Antibody Fv variants against a Chryseobacterium TonB C-terminal domain-containing protein

The target is a TonB C-terminal domain-containing protein from Chryseobacterium: MKKLIVLVLLISFAKVFAQENAMPNKEIVSSNNNIYEEVDKMPEYPGGLNLFRKNFSQNFDISKINGSGTMKSEVQFVISKEGMITDITVTGNNRSMNKEMERTIKALSITRWKPAEIKGYPVKYKFRLPMTMNL

The starting Fv, numbered sequentially along each chain: VH: QVELVQSGAEVKKPGESLKISCKGSGYDFTELPIGWVRQAPGKGLEWMGIINPRLSVTRYSPSFQGQVTISADKSISTAYLQWSSLKASDTAMYYCATERPGYNEFAYWGQGTLVTVSS VL: DIALTQPASVSGSPGQSITISCTGTSSNIGAFDSVSWYQQHPGKAPKLMIYDVSNRPSGVSNRFSGSKSGNTASLTISGLQAEDEADYYCSSPTDNGQYRVFGGGTKLTVL

All structures and binding effects here come from computation rather than measurement.

The first variant combines VH P33→L, VH R100→A and VL Q98→L, and is predicted to bind more tightly than the starting design. VH P33 rests against target M84 and R112, and leucine also reaches target I110 and T111. VH R100 holds a positive charge beside target R112, whereas alanine drops the charge and makes a backbone hydrogen bond to that residue. VL 98 only grazes the target either way. Fuller packing and less repulsion are plausible reasons, though their effects aren't separated. This variant becomes the parent.

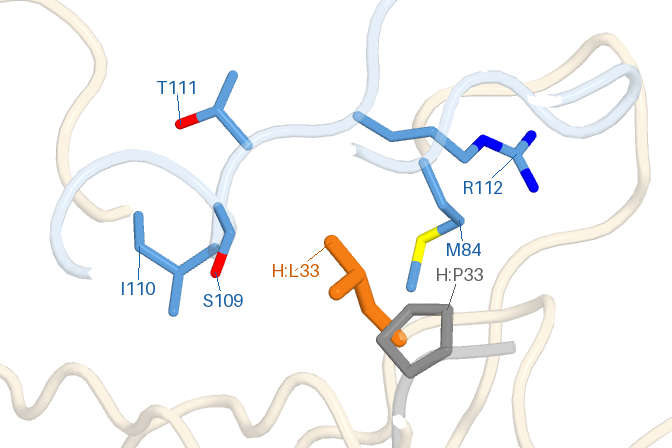
VH P33→L beside target M84, I110, T111 and R112, with the old side chain gray, the new one orange and the target's residues blue. The close-ups each come from a single predicted structure, whose polar contacts are dashed; the description keeps to bonds found in a majority of the models.

Scoring of VH N52→F, VH R59→V and VH E99→W together predicts binding far below the parent's. VH N52 gives up its hydrogen bonds to target S109, VH R59 its packing with target I110, and VH E99 its salt bridge to target R112. The Fv settles into a different pose, with the phenylalanine on target R53 and the tryptophan on target N50 and L51. The original site may not accommodate this combination, and the parent stays.

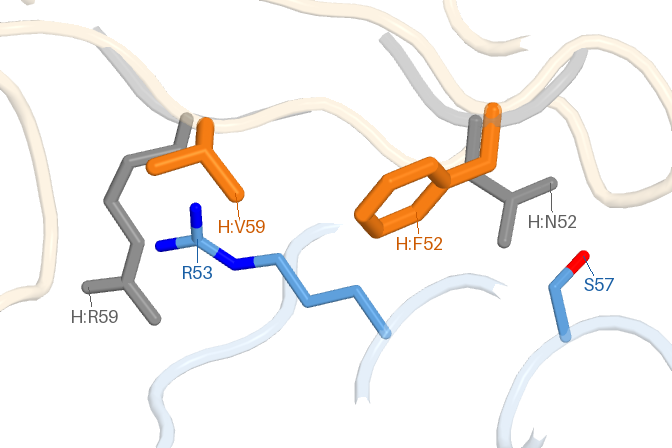
VH N52→F and VH R59→V near target R53 and S57, with the old binder laid onto the new pose.

With VH E99→Y, VL D52→R and VL N96→G, modelled binding comes out weaker than the parent's. Tyrosine trades the salt bridge to target R112 for a backbone hydrogen bond, and arginine turns the one to target K114 into a meeting of like charges. Glycine keeps the backbone bond to target N55 but loses target L51 and Q58. Any of these could hurt, and none is kept.

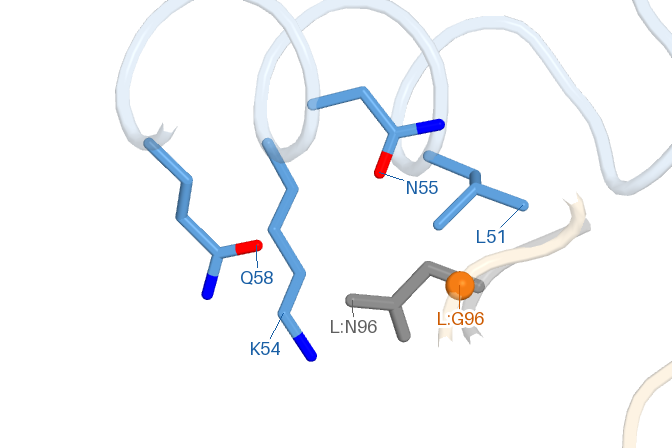
VL N96→G beside target L51, N55 and Q58.

Applied to the parent, VH L33→T, VH R54→K and VH P101→Q are predicted to be detrimental. Threonine retains only target M84 of the leucine's partners, while lysine lies against target T86 as arginine does and glutamine picks up target E82. Hydrogen bonds from VH A100 and VH N104 to target R112 also disappear. The looser fit around that arginine may outweigh the new contact, and the set is dropped.

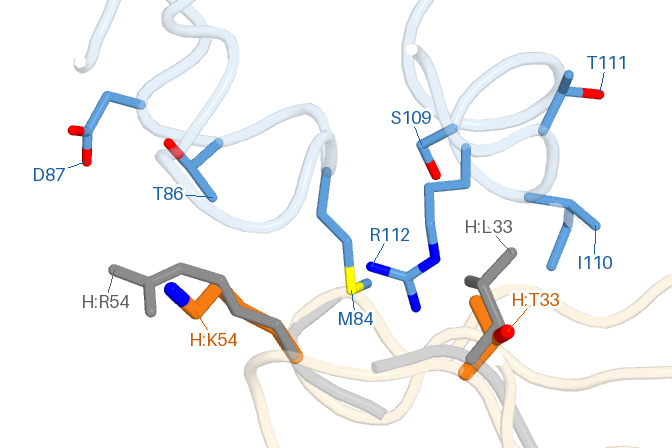
VH L33→T and VH R54→K near target M84, T86, I110 and R112.

VH N52→S alone is expected to leave the Fv binding far less tightly. Asparagine hydrogen-bonds to both the backbone and the side chain of target S109, while serine makes neither bond and only brushes target M84 and I110. Being polar is apparently not enough here, where the amide's reach and geometry seem to matter. The asparagine stays.

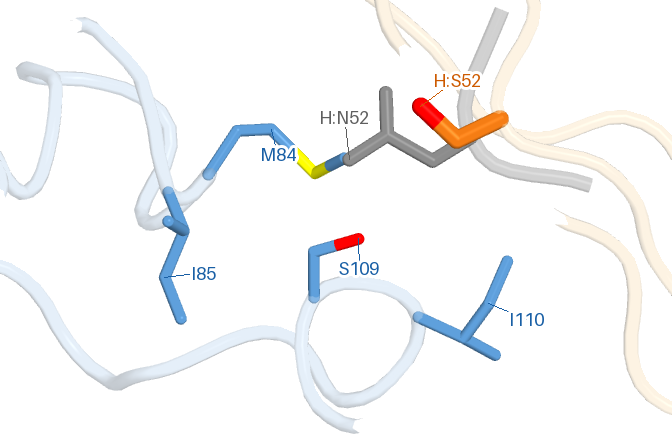
VH N52→S beside target M84, S109 and I110.

Scoring of VH R59→I places its predicted binding far below the parent's. The arginine lies against target I110, which might look like a good partner for isoleucine. However, the variant yields no reliable model of the complex, so contacts can't explain the drop. The arginine is retained.

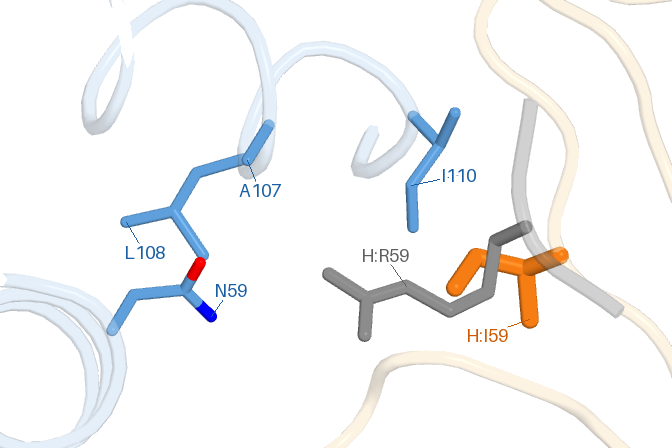
VH R59→I near target N59, A107, L108 and I110.

With VH T58→F, VH R59→F and VH N104→Y, computed binding comes out far weaker. VH 58 still only skims target I110, and VH 59 still packs against it. The tyrosine touches target R112 and K114 but lacks the asparagine's hydrogen bond to the former. Elsewhere, VL L98 gains packing, while VH E31, VH N52 and VL N96 lose some. Three added rings may shift the fit, and the parent is unchanged.

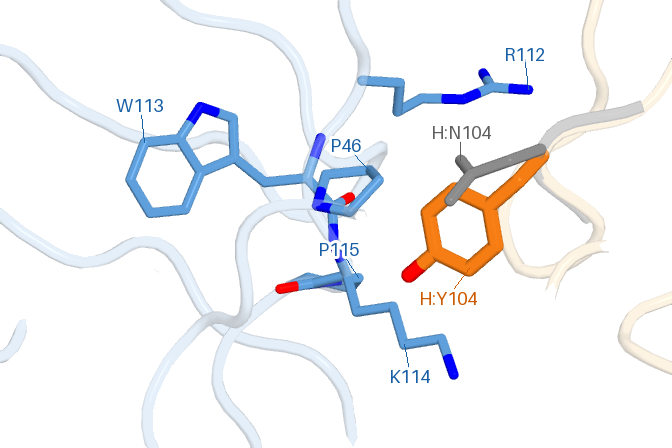
VH N104→Y beside target R112, W113 and K114.

VH G102→L is predicted to be roughly neutral for binding. Glycine hardly meets target R112, whereas leucine reaches target P115, but VH N52 loses its packing against target S109. The gain and loss may cancel, and the change isn't carried forward.

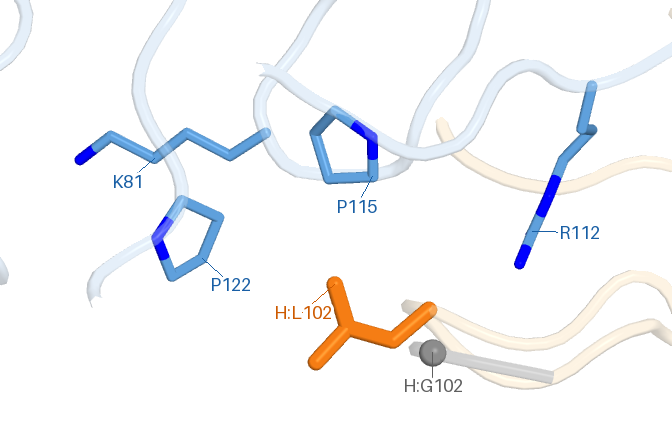
VH G102→L near target R112, P115 and P122.

Together, VH L55→Y, VH V57→A and VL D52→F are expected to tighten binding. Where leucine makes only glancing contact, tyrosine lies against target I85, I88, K106 and S109 and hydrogen-bonds to the backbone of target I85. A ring tipped with a hydroxyl suits such a mix of nonpolar surface and exposed backbone. Alanine gives up the valine's packing with target K106, A107 and I110, and phenylalanine forfeits the salt bridge to target K114. That suggests the tyrosine as the source of the gain, though no variant isolates it. All three changes enter the new parent.

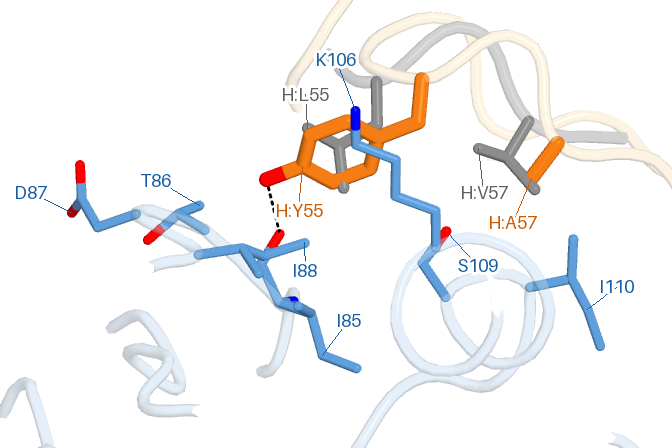
VH L55→Y and VH V57→A beside target I85, I88, K106 and S109.

Scoring of VH R59→V, VH A100→D and VL N96→D puts predicted binding below this new parent's. Valine keeps the contact with target I110. VH D100 might have paired with target R112, which the alanine grazes, but it finds no steady partner. VL D96 retains the backbone bond to target N55 while losing target L51, and VL L98 slips off target N55. Thinner packing on that helix may be the cost, and the set is discarded.

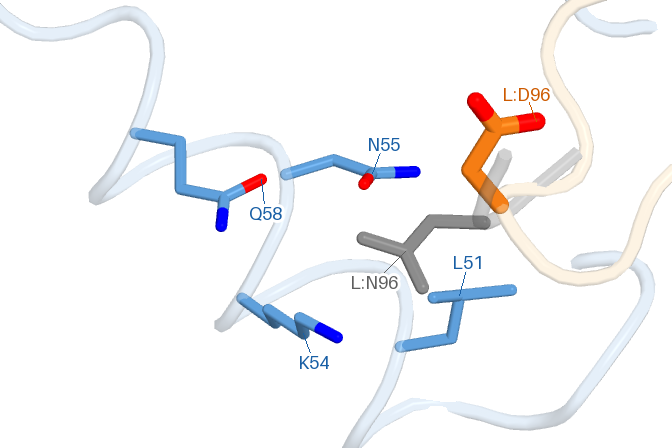
VL N96→D beside target L51, N55 and Q58.

With VH L33→N, VH N52→S and VL L98→Q, predicted binding comes out far weaker. VH 33 exchanges packing with target M84 and I110 for a hydrogen bond to the latter's backbone. Serine again loses the bonds to target S109, and glutamine loosens the contact with target N55. Since the serine alone is very costly in the earlier parent, it could explain much of this. Nothing is kept.

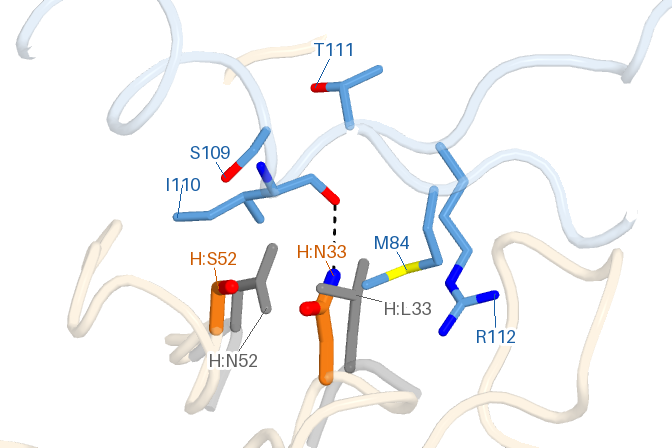
VH L33→N and VH N52→S near target M84, S109 and I110.

Applied alone, VL N96→V is predicted to be detrimental to binding. Valine preserves the backbone hydrogen bond to target N55 and adds packing there, but loses target L51. Glycine and aspartate lose that same contact, which suggests that asparagine fits this helix in a way the backbone bond alone can't supply. The parent keeps VL N96.

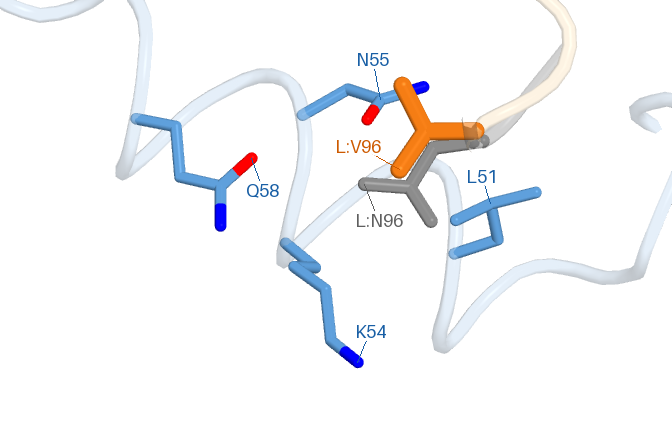
VL N96→V beside target L51, N55 and Q58.

VH N52→T, VH E99→W and VL L98→F are expected to leave the Fv binding far less tightly. Threonine bonds to the side chain of target S109 but no longer to its backbone. Tryptophan adds packing with target R112 and phenylalanine with target L108, yet VH N104 loses its bond to the backbone of target R112. Extra bulk seems a poor substitute for those hydrogen bonds, and the variant is set aside.

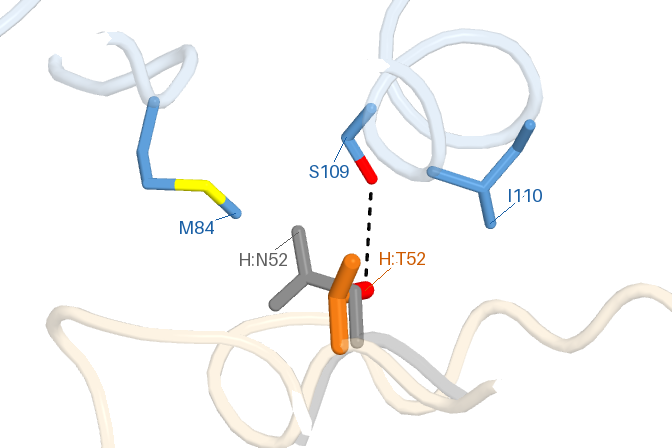
VH N52→T beside target M84, S109 and I110.

Scoring of VH E31→Y places predicted binding above the parent's. Glutamate puts a negative charge near target E82. Tyrosine instead lies across target S80, E82 and M84, with a backbone hydrogen bond to target R112. Nearby, VH Y27 now hydrogen-bonds to target E82, and VH L33 regains target R112. This single change probably helps by both relieving repulsion and filling space, and it joins the parent.

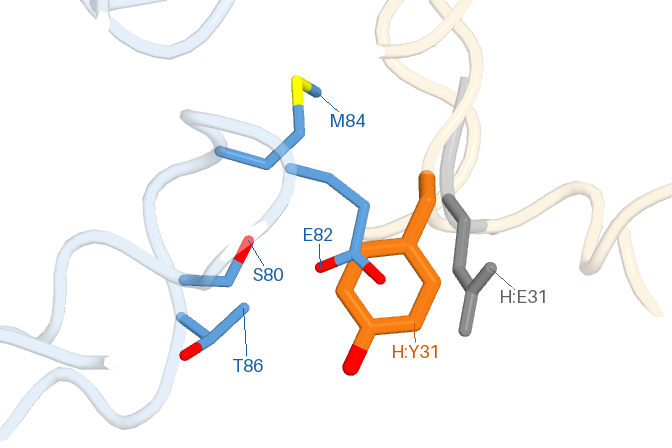
VH E31→Y beside target S80, E82 and M84.

With VH L33→P, which restores the starting residue, modelled binding comes out weaker. Proline keeps target M84 and R112 but loses target I110 and T111. VH Y27 also lets go of target E82, and VH Y31 of target M84. New packing by VH N52 and VH A57 apparently doesn't compensate. This isolates a benefit of the leucine, which stays.

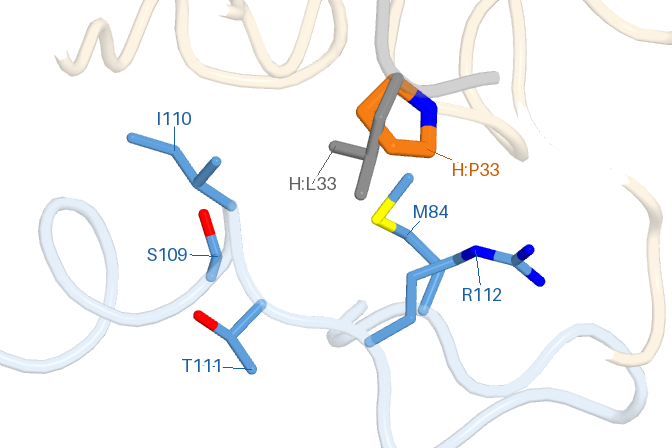
VH L33→P beside target M84, I110, T111 and R112.

The best design carries VH E31→Y, P33→L, L55→Y, V57→A and R100→A, plus VL D52→F and Q98→L. It is predicted to bind far better than the start, with a confidently modelled interface.

Its sequence is: VH: QVELVQSGAEVKKPGESLKISCKGSGYDFTYLLIGWVRQAPGKGLEWMGIINPRYSATRYSPSFQGQVTISADKSISTAYLQWSSLKASDTAMYYCATEAPGYNEFAYWGQGTLVTVSS VL: DIALTQPASVSGSPGQSITISCTGTSSNIGAFDSVSWYQQHPGKAPKLMIYFVSNRPSGVSNRFSGSKSGNTASLTISGLQAEDEADYYCSSPTDNGLYRVFGGGTKLTVL

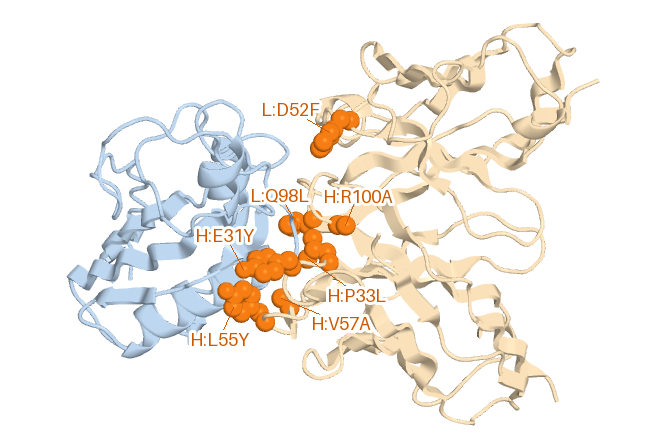
The whole final complex, with the target pale blue, the binder pale orange and the side chains that differ from the start as orange spheres.

For this target, the predictions favor a binder that covers target M84 and I110 while hydrogen-bonding to the nearby backbone. Single changes give the clearest support: asparagine at VH 52 for its bonds to target S109, leucine at VH 33 for broad packing, tyrosine at VH 31 beside target E82, and asparagine at VL 96 against target L51 and N55. Arginine is also preferred at VH 59, where it finally contacts target I110 and N59, though the reason is less clear. Grouped changes suggest tyrosine at VH 55 to reach target I85 and I88, and a small neutral residue at VH 100. The predictions argue against placing like charges beside target E82 and, less certainly, target R112 or K114. They also disfavor shortening VH 33 or VH 52, and adding aromatic bulk at the expense of existing hydrogen bonds.